An exposed β-strand poses a particular chemical problem for a binder. Its backbone offers hydrogen bonds to almost any partner strand, so specific recognition must come from fitting the nonpolar and charged side chains around it. The site studied here, on a TrmH family RNA methyltransferase from an uncultured Acetatifactor species, was of this kind. All structures and binding outcomes below were computed by a predictive model rather than measured.

Target sequence: WVSDIFRNTSSVTVSRPILCVVERPAFRLEQLLDAPAPLFVVLEDLKDPGNLGTIVRTGEGAGVTGIIMSDKTVDIYNPKTIRATMGSIYRVPFVYAQDLPGAVRRMREKGISVYAARLDGETYYDSFCFQKGTAFLIGNEGRGLSGELTSCAESLLKIPMEGQVESLNAAVSAALLMYEAHRQRS

Starting minibinder, 65 residues: MRLRLKVYVERVDGELRVTVVAELVDPNDPNAARALIVEARVESDEEVREVVELARRLGRERLSQ

This is the structural model for those sequences.
């Protein structure tokens, strides 16, 4: 299958079927911050390409405004990530931010409530109101969120756990938070 | 502005696929890049080169406007 973009490019001949040709704009954080009641997921140094792909796909399902990533977060164009999104990568806005704490502070200046998921959080995640602008901070799979980024959060929340479980997979944690916001906004 | 190409070749369900990501990178904002992605099935190195050249050309024509 050939897109209209390909049809307009003279002189290039390809001997095999093209599966897709997709243009993606450059997204700017300020553009996304101006959406009504935005819903963000903020990723600090997320390393697993599968986790990122799952977060992107789940984000489309939950209606996120965008995914904001630190520079050290795995490349969203990693093939494992692309496949795990099942097409969502082409529709969900994302931004890599050189100054992730600065980006979070700008979110708060716009009235967006920022939440960090922590084992030592005091209030269960489903006790917060996520119907206004909301951002969830998700940390590195091993070490979690940095102290610096955590200090930018408005509130610490926790996901209740049974037994000796100390943490959930980063993509699972993100999904629970995104879909609680989705449930409240439905 | 600089055009950067990333080329991935993988076997997916017994088929070879190539993905080329052409990014127009602003040196002043390297983390916000326009991109063009081309994916194709291929059977040879020559076909990979064809897809890479297509992506380079489309990237130069479409992203630099």
């Amino acid at each position: 299958w050939v897109s209209d973009i390909f049809r307009n490019t003279s002189s290039v001949t390809v001997s095999r079927p093209i599966l897709c040709v997709v243009e993606r704009p450059a997204f700017r954080l300020e553009q996304l911050l101006d959406a009504p009641a935005p819903l963000f997921v903020v990723l600090e140094d997320l390393k697993d390409p599968g986790n990122l792909g799952t977060i992107v796909r789940t984000g489309e399902g939950a209606g996120v405004t965008g995914i904001i990533m630190s520079d050290k977060t795995v490349d969203i164009y990693n093939p494992k990530t692309i496949r795990a999104t099942m097409g969502s990568i082409y529709r969900v806005p994302f931004v890599y931010a050189q100054d992730l704490p600065g980006a979070v502070r700008r979110m708060r200046e716009k009235g967006i409530s920022v939440y960090a998921a922590r084992l030592d959080g005091e209030t269960y995640y489903d006790s917060f109101c996520f119907q206004k602008g909301t951002a969830f901070l998700i940390g590195n799979e091993g070490r979690g969120l940095s102290g610096e980024l955590t200090s930018c959060a408005e509130s610490l929340l926790k996901i209740p756990m049974e037994g000796q479980v100390e943490s959930l997979n980063a993509a699972v944690s993100a999904a629970l938070l995104m879909y609680e916001a989705h449930r409240q906004r439905s | 502005m600089r055009l950067r190409l990333k080329v991935y070749v993988e076997r997916v369900d017994g088929e070879l696929r190539v993905t080329v990501v052409a990014e127009l990178v602003d040196p002043n904002d390297p983390n916000a890049a326009r991109a063009l992605i081309v994916e194709a099935r291929v059977e040879s190195d020559e076909e990979v080169r064809e897809v890479v050249e297509l992506a380079r050309r489309l990237g130069r024509e479409r992203l630099s406007q």

The binder's third strand paired with the target strand running from L19 to R24, while its first two strands faced the target loop and helix from D75 to R83. Each mutant carried one binder substitution and was compared with the template, the best design up to that point.

## Mutant 1: E10D

Shortening E10 to aspartate in the first strand left computed binding about the same. Either acid lay against target P79 and formed a salt bridge with target R83, so the shorter side chain still reached its partner. Binder V12 also gained contact with target R83, but the substitution was not kept.

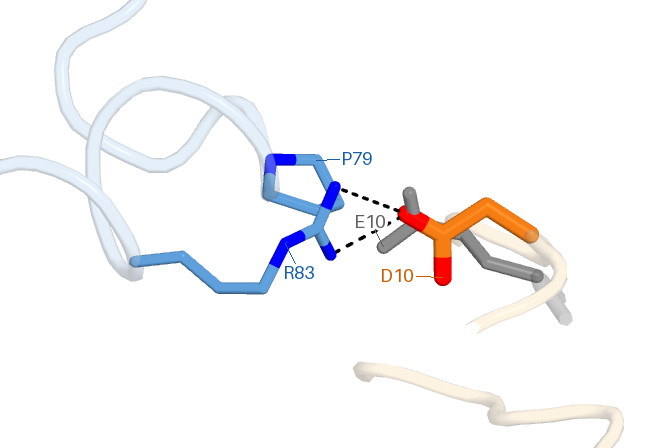
E10D beside target P79 and R83, with the old side chain gray, the new one orange and target residues blue. These views use one predicted model apiece and draw its polar contacts as dashes; the discussion ignores those that don't recur across predictions.

## Mutant 2: E39D

E39D, in the third strand, ranked level with the template and was set aside. Like glutamate, aspartate made backbone hydrogen bonds with target L19 and C20 and rested against L19. Strand pairing uses main-chain atoms, which may explain why the length of the acid mattered little.

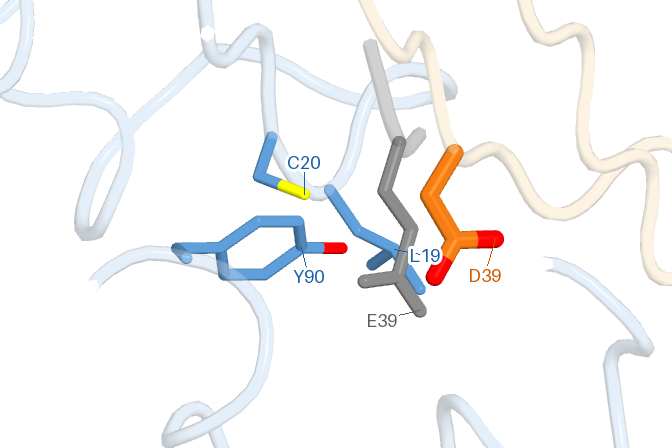
E39D with target L19, C20 and Y90.

## Mutant 3: T19I

In the second strand, T19I was predicted to be harmless but no help. Threonine only grazed target I82, whereas isoleucine settled against both P79 and I82. The added nonpolar contact brought no evident gain, and the template kept threonine.

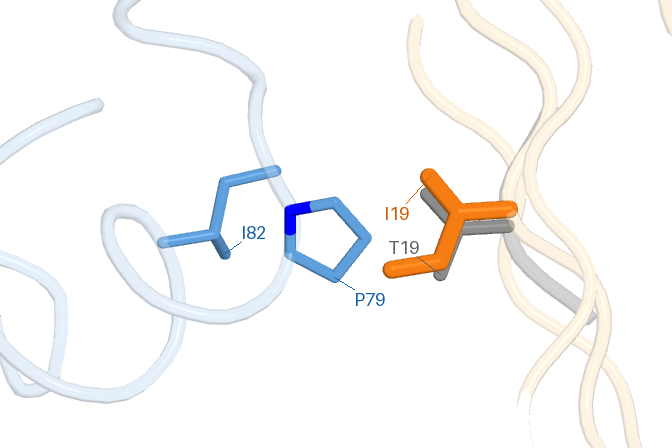
T19I with target P79 and I82.

## Mutant 4: Y8W

The first-strand substitution Y8W gave a better predicted binder. Tyrosine had leaned on target P79, while tryptophan spread across D75, Y77, N78 and P79. Its larger ring system probably helped by covering more of this loop and the start of the adjoining helix. Elsewhere, binder T19 met target P79, and binder R34 formed a salt bridge with target E23. This mutant became the template.

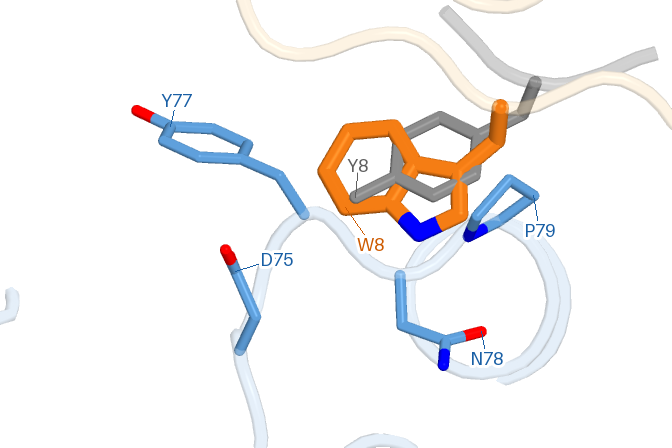
Y8W with target D75, Y77, N78 and P79.

## Mutant 5: A33V

Computed binding went down with A33V, in the loop before the third strand, and alanine was retained. Both side chains merely brushed target P25 and A26. Farther away, binder L63 replaced R62 in packing against target E23. These contacts did not clearly explain the loss.

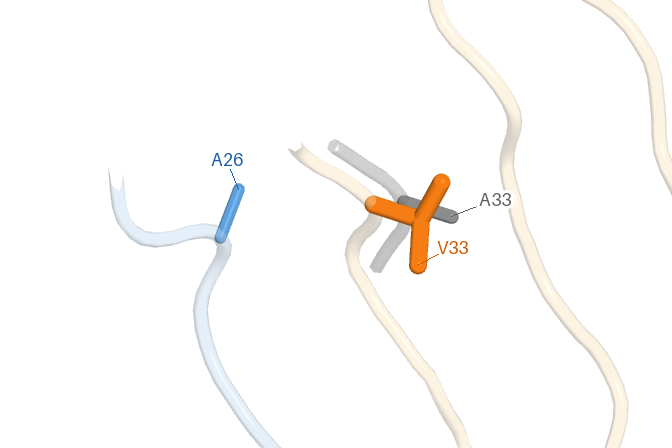
A33V with target A26.

## Mutant 6: E39I

Predicted affinity was higher when E39I placed isoleucine in the third strand. The backbone hydrogen bonds with target L19 and C20 persisted, and side-chain packing extended from L19 to include C20. Since aspartate had made no difference here, the likely benefit was exchanging an acid for a nonpolar group beside nonpolar target residues. β-Branched side chains also tend to suit strands.

Binder D26 gained a salt bridge with target R28 and binder I37 reached target R24, while binder L36 lost contact with target V21. E39I was carried forward alongside Y8W.

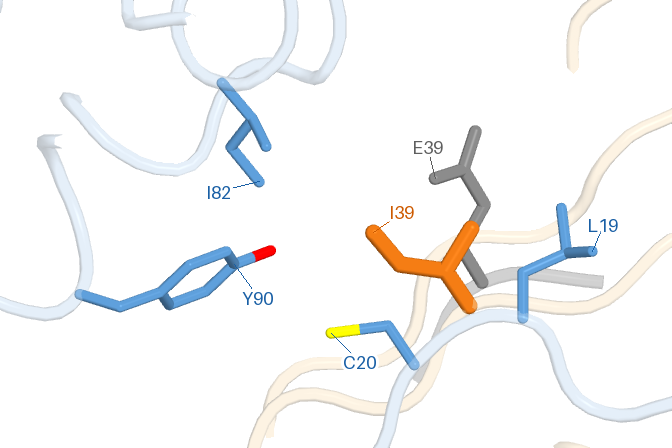
E39I with target L19, C20, I82 and Y90.

## Mutant 7: A35S

A35S, near the start of the third strand, made no appreciable difference to the ranking. Serine preserved alanine's backbone hydrogen bond with target R24 and added packing and a hydrogen bond with target Y77. A hydroxyl must give up water to make such a bond, which may have cancelled the benefit. The template was unchanged.

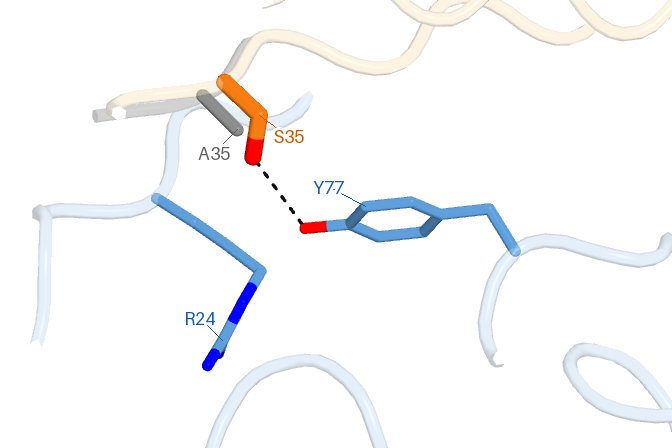
A35S with target R24 and Y77.

## Mutant 8: V38M

Predicted affinity held steady with the third-strand substitution V38M. Valine had touched target I18 and V21, but methionine kept only V21. Other contacts shifted in both directions: binder R41 met target P17, for example, while binder D26 lost its salt bridge with target R28. The changes apparently balanced, and valine stayed.

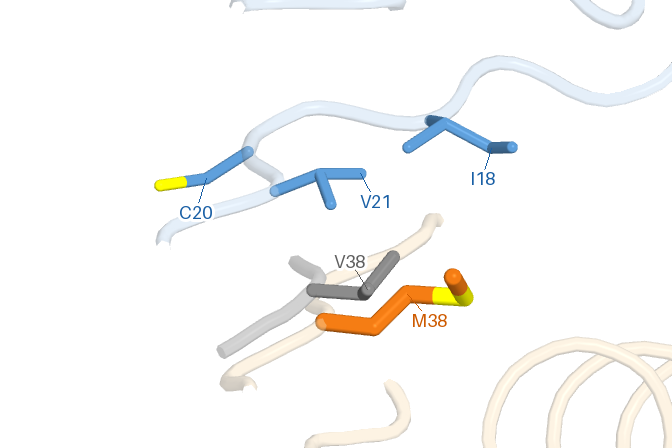
V38M with target I18, C20 and V21.

## Mutant 9: E10D

E10D, now made in the template containing W8 and I39, ranked better. Aspartate again preserved glutamate's contact with target P79 and its salt bridge with R83. Binder V12 came against target R83 and binder D29 against target R28, while binder T19 drew back from target P79.

The V12 contact had also appeared in mutant 1, so it could not alone explain the difference. Perhaps the shorter acid fitted better beside the bulky W8, which shared target P79 with it, but neither earlier substitution was isolated as the cause. D10 joined the template.

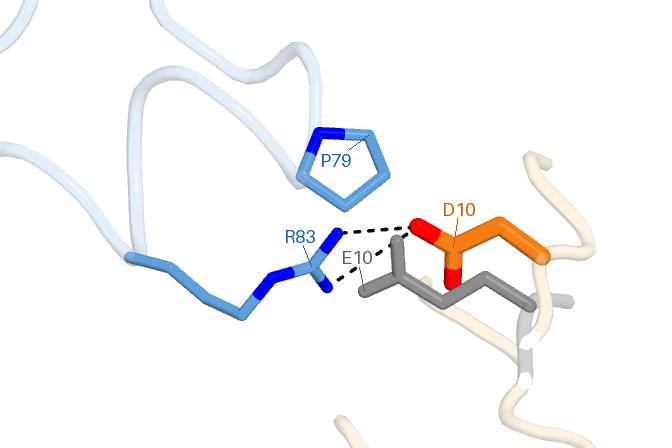
E10D with target P79 and R83.

## Mutant 10: L36K

L36K, in the third strand, produced a far poorer predicted binder and was discarded. Leucine had lain against target E23, so a lysine might have been expected to form a salt bridge. However, the mutant could not be placed reliably on the target, leaving its contacts unknown. One possible reading is that the middle of the pairing strand needed a nonpolar side chain and could not accommodate a charge.

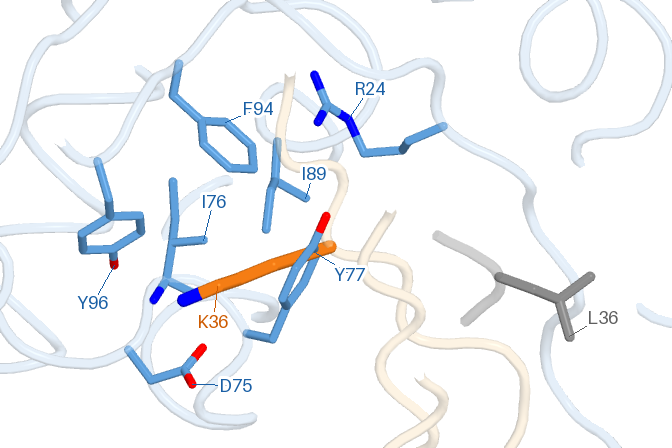
L36K superimposed on the template's pose, with target R24, D75, I76, Y77, I89, F94 and Y96.

## Mutant 11: A33D

The loop substitution A33D was predicted to be harmful and was not adopted. Aspartate, like alanine, scarcely reached target P25 and A26, but binder D29 and A32 no longer packed against target R28. Because nonpolar valine had also ranked worse, the loop may have depended on alanine's small size or backbone preferences.

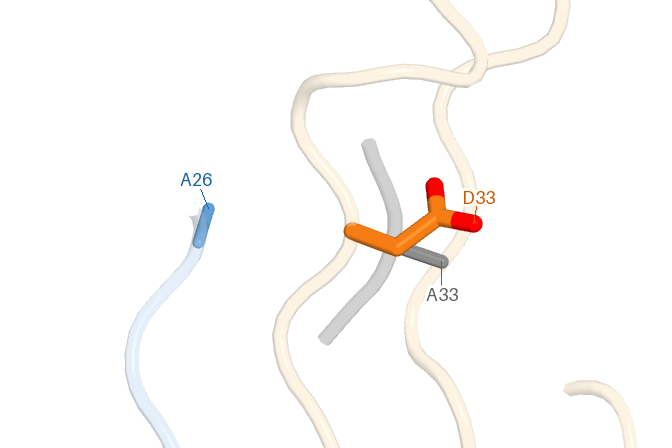
A33D with target A26.

## Mutant 12: A35P

With A35P in the third strand, predicted affinity was lower. Proline retained the backbone hydrogen bond with target R24, presumably through its carbonyl, and added packing against R24 and Y77. In the preceding loop, however, binder D29 and A32 lost their packing against target R28, as did binder N31 against target Y96. Serine had been tolerated, suggesting that proline's rigid ring disturbed the loop. Alanine remained.

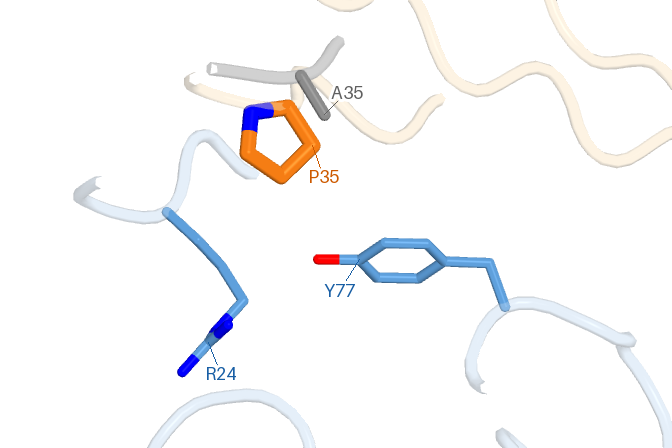
A35P with target R24 and Y77.

## Mutant 13: I37L

The third-strand mutant I37L ranked about the same as the template. The backbone hydrogen bond with target V22 survived, while the side chain moved from target R24 and Y77 to I82 and Y90. The two isomers seemed to find comparably useful surfaces, and isoleucine was kept.

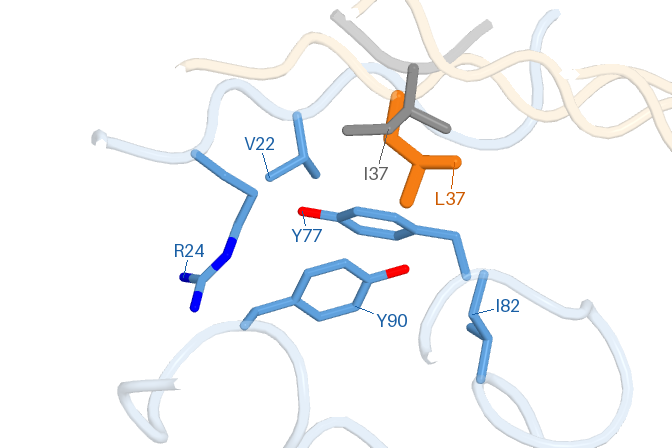
I37L with target V22, R24, Y77, I82 and Y90.

## Mutant 14: V9I

Computed binding was essentially unaffected by V9I in the first strand. Neither residue made lasting contact with the target, so the extra carbon probably had little to contribute. The template kept valine.

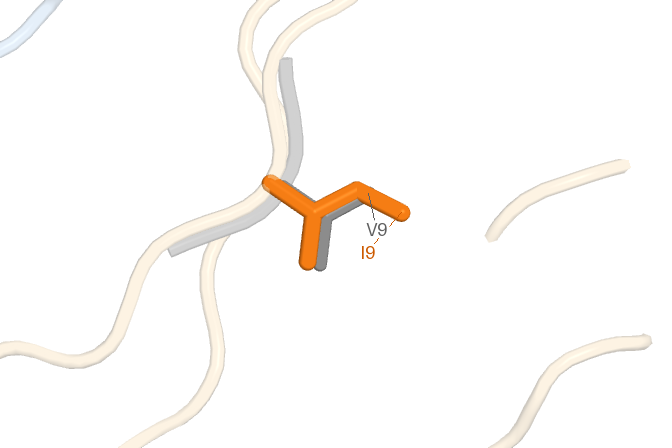
V9I, with no target residue near enough to be drawn.

## Mutant 15: T19M

T19M, in the second strand, ranked far worse and was rejected. Threonine had only skimmed target Y77, P79 and I82, whereas methionine pressed against P79 and I82. Binder I37 gained target Y90, but the first strand lost packing between W8 and target D75, D10 and target P79, and V12 and target R83. Isoleucine had reached the same residues as methionine harmlessly in the starting design. Methionine's length, perhaps together with the larger W8, may therefore have crowded this patch.

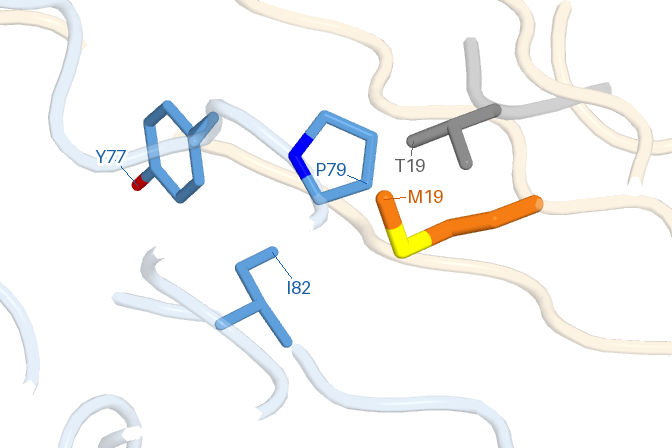
T19M with target Y77, P79 and I82.

## The final design

Mutant 9, combining Y8W, E10D and E39I, was the best design overall. It ranked far better than the starting binder, and its interface was predicted with confidence.

Final sequence: MRLRLKVWVDRVDGELRVTVVAELVDPNDPNAARALIVIARVESDEEVREVVELARRLGRERLSQ

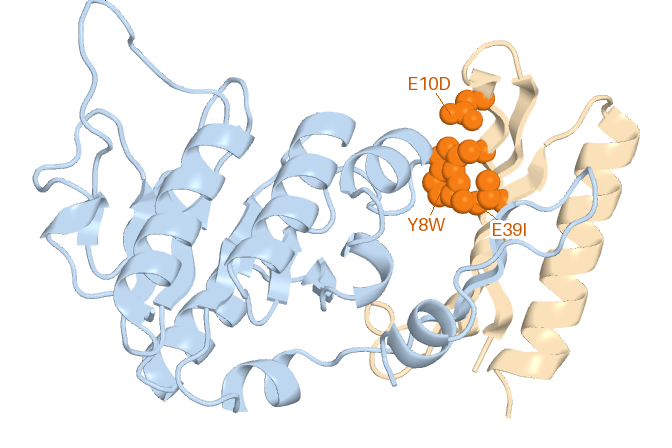
The final complex, with the target pale blue, the binder pale orange and the substituted side chains W8, D10 and I39 as orange spheres.

The predictions favored a binder that paired its third strand with the target through the backbones of positions 35, 37, 39 and 41. Nonpolar side chains suited the middle of that strand: leucine at 36, isoleucine or leucine at 37, and isoleucine rather than an acid at 39. On the first strand, they favored a broad aromatic ring at 8 over the target loop around Y77 and, with W8 and I39 present, a short acid at 10 facing target R83.

The binder substitutions to avoid were lysine at 36 and methionine at 19 above all, followed by proline at 35 and valine or aspartate in place of alanine at 33. Extra contact at one position did not ensure higher predicted affinity, particularly when neighboring residues lost theirs.